Biochemist: The target is the ATP synthase epsilon chain from a Candidatus Aminicenantes bacterium: MRRTDRIHLRVIAPGRFVLDEEVDEVLLPGLDGQIGILPGHRPLILGLGRGELFYRRGEKQNHLSLAGGYATISPREVIVFTDGTEEKKPAAAGD

The starting binder is an antibody Fv, numbered sequentially along each chain: VH: EVQLLESGGGLVQPGGSLRLSCAASGFTPGIYLESWVRQAPGKGLEWVSAIISGSDVTYYADSVKGRFTISRDNSKNTLYLQMNSLRAEDTAVYYCAKIHLFHPGDDFWGQGTLVTVSS VL: DIVMTQSPDSLAVSLGERATINCKSSQSLFSSAIQKSYLAWYQQKPGQPPKLLIYWASTRASGVPDRFSGSGSGTDFTLTISSLQAEDVAVYYCQQFKNHPWTFGQGTKVEIK

Backbone model:
């Protein structure tokens, strides 16, 4: 799998790094609606509401709750700065 | 080929329960909204409940909160709607829909299943 | 909840003529971050599930004929059928997908005059 086909996702809360992963796609809880980010997305600074961040790598999907914040988006990177998080367990592919 | 196949509709008395199923096949990996949308005879469409695929994140219309529960069985790739405390106004065709949250043009609907709540 | 209001409730149009359906949302559906509105249009024929025509207010779904076009932004939206065909007789719904619960307009029935 090629590095250029992925997003470097980081989630930062006060005083700690919550998540640092290479992922295929990220769904963000934008203030004006959910926004999906794929590799190569144009640069964007996005305000985030309270809601769920979803990310997927292959068949594995995860999510975590965000207490708002903002994200910086670039073609190969998404950095989320949030006031708080709670990571959810992924749904198993086979259950 | 992408398919959604609904089942579980029928006739039930007020206060009764039913469980609807929607079996999915042929979908590519992705983050989808899986939904139940209902339509009373001769009326418009009403969003009822949804779940984000691969998660426990759920949404409900106010009219069904506390009575309906959406869930999934990932091993069977099947969406469920448990409907309790049914009322006459719940009488409708219930559609399942699966909508790609990154590409809203990838939107798929089942054939619908009829639920009739009558004494 | 975002309330979606369509006008007219019904519309009779001669074959080959233009049909125009309006939709108004109780809140803005526009995102300044992505410069798009969270608005879709659906077509539904009797005994069939709804079929997506337009998403992002103006993007035609795959396989939808060019005679269907969507326009508008924010709170005011329009579906236009530039040359009505017999197979276009249906009920048309606008739908917002900005906030949960997602909501539909009440529908507009289009008939041949």
């Amino acid at each position: 799998m090629r590095r250029t086909d992925r997003i470097h996702l980081r989630v930062i809360a006060p005083g700690r790094f919550v998540l640092d992963e290479e992922v295929d796609e990220v769904l963000l809880p934008g203030l004006d609606g959910q926004i999906g980010i794929l590799p190569g997305h144009r640069p964007l600074i996005l305000g985030l509401g309270r809601g769920e961040l979803f990310y997927r790598r292959g068949e594995k999907q995860n999510h975590l709750s965000l207490a708002g914040g903002y994200a910086t988006i670039s073609p190969r990177e998404v950095i989320v700065f949030t006031d708080g998080t709670e990571e959810k367990k992924p749904a198993a592919a086979g259950d | 080929e992408v398919q959604l196949l609904e089942s579980g509709g029928g006739l039930v008395q007020p206060g009764g329960s039913l469980r609807l199923s929607c079996a999915a096949s042929g979908f590519t990996p992705g983050i989808y909204l899986e939904s139940w949308v209902r339509q009373a005879p001769g009326k418009g469409l009403e969003w009822v409940s949804a779940i984000i695929s691969g998660s426990d994140v759920t949404y409900y219309a106010d009219s069904v909160k506390g009575r309906f529960t959406i869930s999934r069985d990932n091993s069977k790739n099947t969406l469920y709607l448990q409907m309790n405390s049914l009322r006459a106004e719940d009488t409708a065709v219930y559609y399942c829909a699966k909508i790609h949250l990154f590409h809203p043009g990838d939107d798929f609907w089942g054939q619908g299943t009829l639920v009739t709540v009558s004494s | 909840d975002i309330v979606m209001t369509q006008s007219p409730d019904s519309l009779a149009v001669s074959l080959g003529e233009r049909a125009t359906i309006n939709c108004k949302s109780s809140q803005s559906l526009f995102s300044s971050a992505i410069q798009k509105s969270y608005l879709a249009w659906y077509q539904q024929k009797p005994g069939q599930p709804p079929k997506l025509l337009i998403y992002w207010a103006s993007t035609r779904a795959s396989g939808v004929p060019d005679r269907f076009s969507g326009s508008g932004s924010g709170t005011d939206f329009t579906l236009t059928i530039s040359s009505l065909q017999a197979e276009d007789v249906a009920v048309y719904y606008c739908q917002q997908f900005k906030n949960h619960p997602w909501t539909f307009g009440q529908g507009t029935k289009v008939e041949i005059k």

Where do they meet?

Structural biologist: Every structure and outcome here is computed, with no binding measurements behind it. The site lies mostly on the target's strands. VH covers the hydrophobic target residues Leu27 and Phe54 and polar neighbours such as Glu25 and His63, while VL meets the target from Asp32 to Ile35. Each candidate is built on the template, the best design so far, and compared with it.

Biochemist: How would VH proline 29 to leucine, with VH glycine 54 to arginine, change predicted engagement with the target?

Structural biologist: It greatly weakens predicted engagement. Pro29 in CDR-H1 grazes target Arg56 and Gly58, and Gly54 in CDR-H2 grazes target Gln61 and Ala91. The candidate cannot be placed reliably. Proline and glycine often set loop shape, which may matter here, but the two effects cannot be separated.

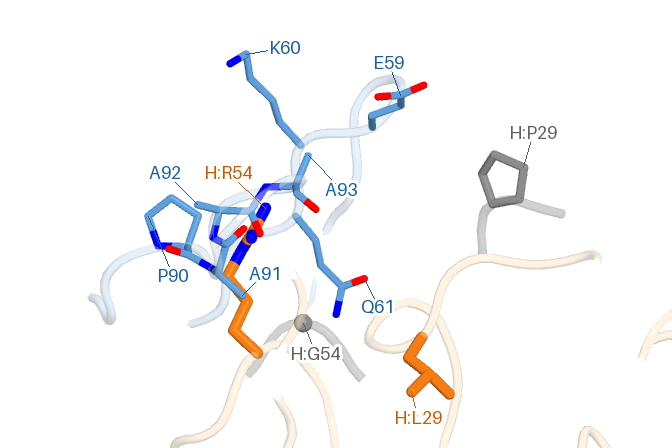
VH proline 29 to leucine and glycine 54 to arginine, overlaid on the earlier pose, with old side chains gray, new ones orange, and target residues including Glu59, Gln61 and Ala91 blue. Each close-up shows one of several predicted models, with close polar atoms joined by dashes; the discussion ignores those that don't recur across predictions.

Biochemist: Is it correct that VH valine 57 to tyrosine, with VL tyrosine 38 to serine, is predicted to outperform the template?

Structural biologist: No, it is predicted to underperform badly. Val57 in CDR-H2 rests against target Glu52, Phe54 and His63. Tyr38 in CDR-L1 lies on target Gly33 and hydrogen bonds to the backbone of Gln34. No dependable pose emerges, so crowding at VH 57 and lost reach at VL 38 are only possibilities.

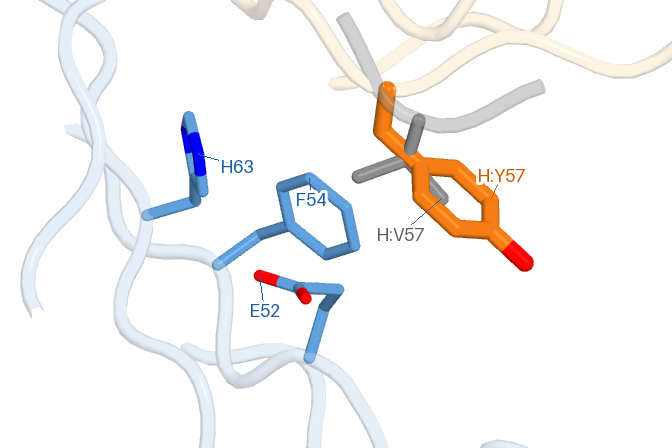
VH valine 57 to tyrosine, beside target Glu52, Phe54 and His63.

Biochemist: Is the candidate with VL alanine 33 to serine and VL isoleucine 34 to tyrosine a poorer predicted binder?

Structural biologist: No, it is predicted to be equivalent, so the template stays. In CDR-L1, Ala33 skims target Ile35, Leu44 and Leu46, whereas serine settles against Ile35. Tyr34 keeps isoleucine's packing on target Ile35 and adds a hydrogen bond to the backbone of Gly36. The added contacts bring no evident benefit.

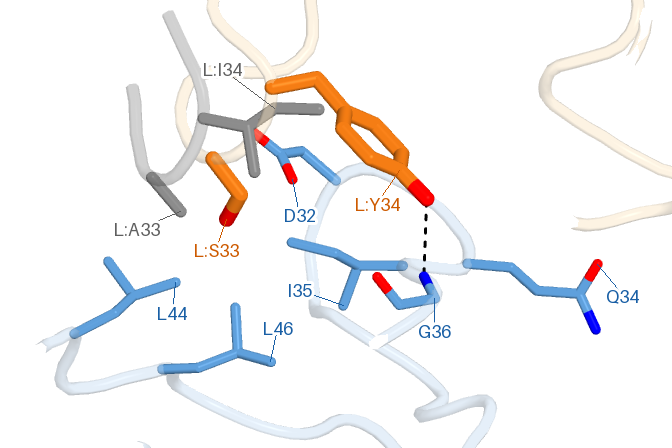
VL alanine 33 to serine and isoleucine 34 to tyrosine, near target Ile35, Gly36, Leu44 and Leu46.

Biochemist: After VH tyrosine 59 to alanine, does predicted binding go down?

Structural biologist: Yes, predicted binding falls sharply. Tyr59 in CDR-H2 has no consistent target contact, yet the alanine candidate has no trustworthy pose. The contacts don't explain this; perhaps the ring supports the antibody's own loops.

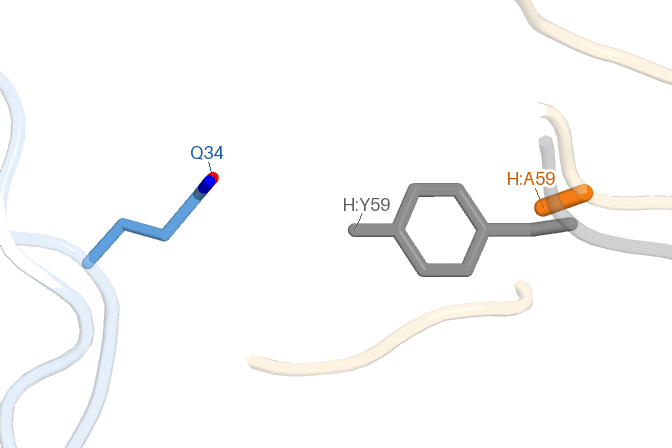
VH tyrosine 59 to alanine, with target Gln34.

Biochemist: Would the candidate with VL histidine 100 to tyrosine be expected to bind less well?

Structural biologist: No, it is expected to bind better, and it becomes the template. His100 in CDR-L3 only brushes target Gln34, while tyrosine packs against that residue and hydrogen bonds to it. The longer side chain probably closes a gap, bringing its hydroxyl within reach of the glutamine.

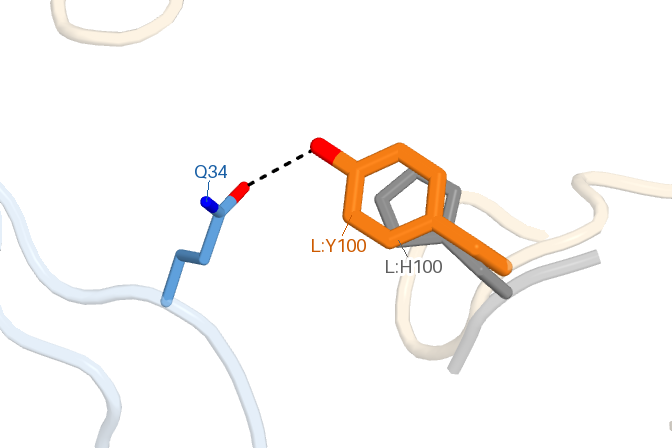
VL histidine 100 to tyrosine, beside target Gln34.

Biochemist: How would VL tyrosine 38 to phenylalanine change modelled engagement?

Structural biologist: It weakens modelled engagement. The ring still lies on target Gly33, but the hydrogen bond to the backbone of target Gln34 disappears. Since the mutation removes only the hydroxyl, that bond appears to matter, and tyrosine stays.

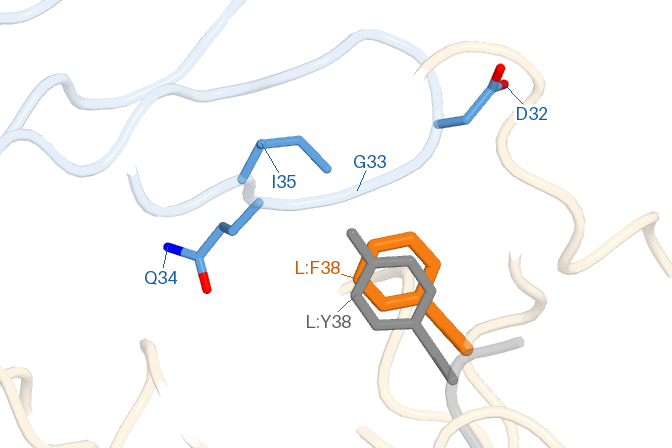
VL tyrosine 38 to phenylalanine, with target Asp32, Gly33, Gln34 and Ile35.

Biochemist: Is it fair to say that VH valine 57 to alanine outperforms the template in the predictions?

Structural biologist: No, it is predicted to underperform. Alanine keeps contact with target Phe54 but loses Glu52 and His63. VH Ser55 picks up packing on target Phe54, apparently without compensating. A lone methyl group seems too small to span this patch.

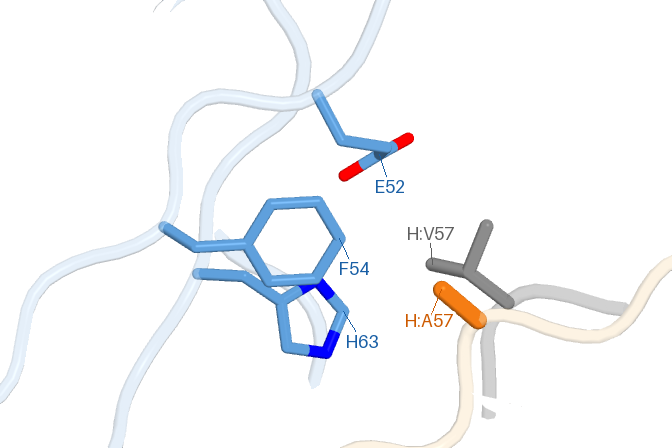
VH valine 57 to alanine, facing target Glu52, Phe54 and His63.

Biochemist: Does VH leucine 101 to methionine make a poorer predicted binder?

Structural biologist: No, an equivalent one is predicted, and leucine stays. Both side chains reach from CDR-H3 to target Leu27. They are hydrophobic and similar in size, which may be all this contact asks.

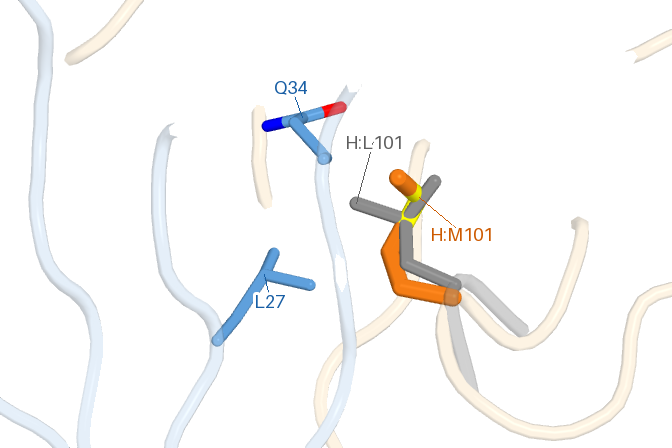
VH leucine 101 to methionine, near target Leu27 and Gln34.

Biochemist: After VL phenylalanine 30 to leucine, does computed binding drop?

Structural biologist: No, computed binding stays level, and the template is unchanged. Either residue at this CDR-L1 position makes only glancing contact with target Asp32. Nearby VL Ser32 gains hydrogen bonding to that aspartate, partly through backbone, but competition from water may leave little net gain.

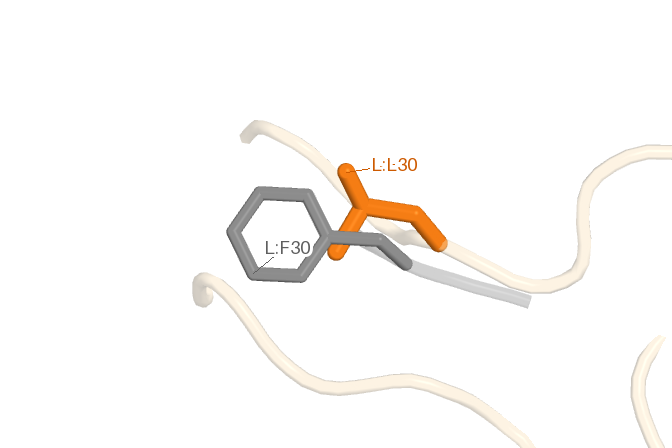
VL phenylalanine 30 to leucine, with no target residue near enough to draw.

Biochemist: Would the candidate with VH phenylalanine 102 to isoleucine be predicted to bind less well?

Structural biologist: No, it is predicted to bind better, and the mutation joins VL Tyr100 in the template. Phe102 in CDR-H3 spreads over target Glu25, Val26, Leu27, Gly36, Ile37 and Leu38. Isoleucine keeps only Glu25, Gly36 and Leu38, but contacts appear elsewhere. VH Pro29 packs against target Arg56, VH His100 hydrogen bonds to target Glu25, and VH His103 meets target Leu38. The smaller side chain may let the surrounding loops sit closer.

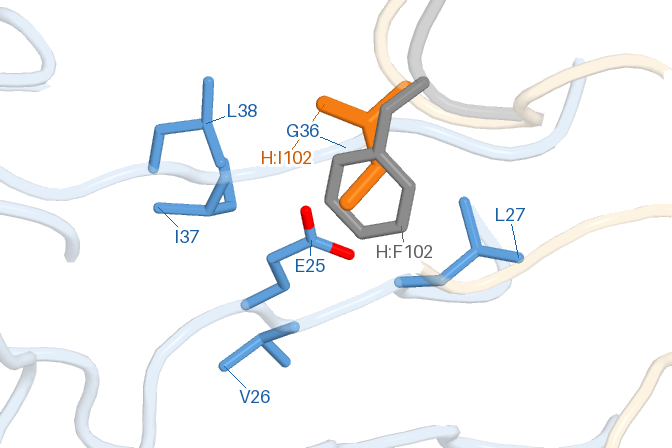
VH phenylalanine 102 to isoleucine, among target Glu25, Leu27, Gly36 and Leu38.

Biochemist: How would VH threonine 58 to alanine, with VL isoleucine 34 to glycine, change predicted engagement?

Structural biologist: It weakens predicted engagement. VH position 58, in CDR-H2, has no lasting target contact either way. At VL 34, packing against target Ile35 dwindles to a faint touch on Ile35 and Arg42. The bond from VH His100 to target Glu25 also goes. Lost hydrophobic cover is a plausible cause, though neither mutation is tested alone.

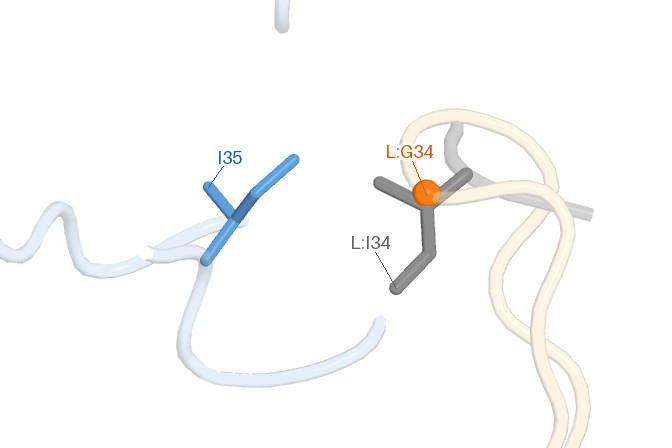
VL isoleucine 34 to glycine, beside target Ile35.

Biochemist: Is it correct that VL alanine 33 to leucine is expected to outperform the template?

Structural biologist: No, it is expected to underperform. Leucine turns alanine's light contact with target Ile35 and Leu46 into firm packing, but VH Ile31 loses a backbone hydrogen bond with target Glu25. Extra bulk under VL may shift the whole Fv at VH's expense.

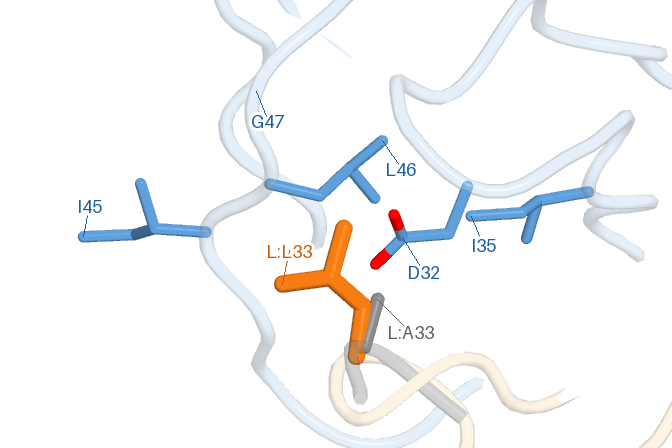
VL alanine 33 to leucine, near target Asp32, Ile35 and Leu46.

Biochemist: Is the candidate with VH valine 57 to leucine and VL tyrosine 38 to serine a poorer predicted binder?

Structural biologist: Yes, it is predicted to be far poorer. Leucine keeps valine's contacts with target Glu52, Phe54 and His63, but serine loses tyrosine's hold on target Gly33 and Gln34. Hydrogen bonds from VH Asp56 to target His63 and VH His100 to target Glu25 vanish, although VL Ser32 gains bonds to target Asp32. I suspect the missing tyrosine, since even phenylalanine there is unfavorable, but leucine may contribute.

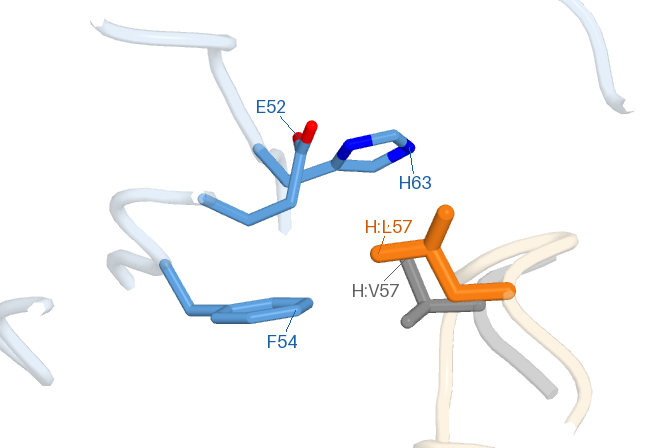
VH valine 57 to leucine, with target Glu52, Phe54 and His63.

Biochemist: After VH isoleucine 52 to valine and VH histidine 100 to tyrosine, does predicted binding go down?

Structural biologist: No, predicted binding goes up, and both mutations enter the template. Val52 in CDR-H2 rests on target Phe54, as isoleucine does. Tyr100 in CDR-H3 keeps histidine's hydrogen bond to target Glu25 and adds packing against it. VH Ile102 now reaches target Leu27, and VL Lys98 forms a salt bridge with target Asp32, while VH His103 leaves target Leu38. The larger ring may fit the glutamate better, but the gain belongs to the pair.

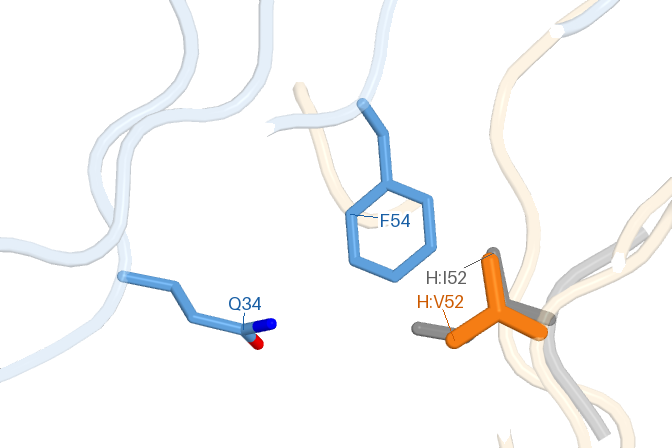
VH isoleucine 52 to valine, near target Gln34 and Phe54.

Biochemist: Would the candidate with VL serine 32 to tryptophan be expected to bind less well?

Structural biologist: No, it is expected to bind about as well, so serine stays. Tryptophan, like serine, hardly meets target Asp32, suggesting that the large ring finds little to cover. VH Ile31 gains packing against target Gln61, without apparent benefit.

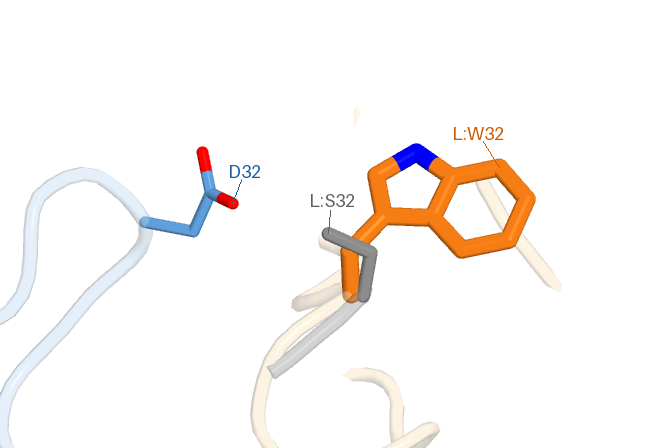
VL serine 32 to tryptophan, beside target Asp32.

Biochemist: How would VL serine 32 to lysine, with VL tyrosine 100 to isoleucine, change modelled engagement?

Structural biologist: It weakens modelled engagement. Despite its complementary charge, lysine only skims target Asp32, as serine does, and VL Lys98 loses its salt bridge there. Isoleucine gives up tyrosine's packing and hydrogen bond with target Gln34. That fits a need for a long, polar side chain at VL 100, although the lysine could share the blame.

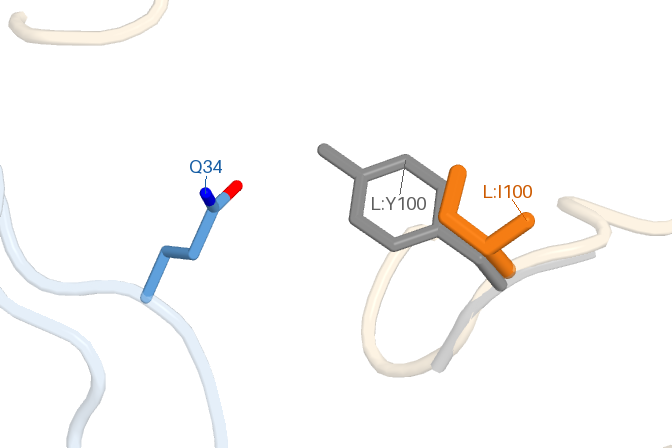
VL tyrosine 100 to isoleucine, with target Gln34.

Biochemist: Which design comes out best overall?

Structural biologist: The one carrying VH isoleucine 52 to valine, VH histidine 100 to tyrosine, VH phenylalanine 102 to isoleucine and VL histidine 100 to tyrosine. It is predicted to bind far better than the start, with a confidently modelled interface: VH: EVQLLESGGGLVQPGGSLRLSCAASGFTPGIYLESWVRQAPGKGLEWVSAIVSGSDVTYYADSVKGRFTISRDNSKNTLYLQMNSLRAEDTAVYYCAKIYLIHPGDDFWGQGTLVTVSS VL: DIVMTQSPDSLAVSLGERATINCKSSQSLFSSAIQKSYLAWYQQKPGQPPKLLIYWASTRASGVPDRFSGSGSGTDFTLTISSLQAEDVAVYYCQQFKNYPWTFGQGTKVEIK

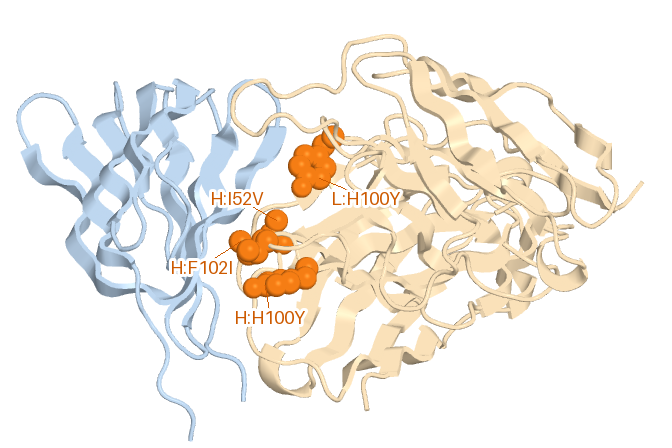
The whole final complex, with the target pale blue, the binder pale orange and side chains that differ from the start as orange spheres.

Biochemist: So what does this target want from a binder?

Structural biologist: The predictions favor tyrosines that both pack and hydrogen bond: VL Tyr38 on the target backbone at Gly33 and Gln34, VL Tyr100 on target Gln34 and, with less direct evidence, VH Tyr100 on target Glu25.

They also favor medium-sized aliphatic side chains over the hydrophobic patches. VH Ile31, Val52 and Val57 cover target Phe54, VH Leu101 and Ile102 cover target Leu27, and VL Ile34 covers target Ile35. Polar links complete the modelled interface, though none is mutated directly: VH Ser53 to target Gln61, VH Asp56 to target His63, and VL Lys98 to target Asp32.

The predictions argue against removing the hydroxyl at VL 38, shrinking VH Val57 or Tyr59 to alanine, putting leucine at VL 33, or replacing VH Pro29 and Gly54 together with leucine and arginine. They favor a side chain that lets neighbouring loops engage over one that merely touches more of the target.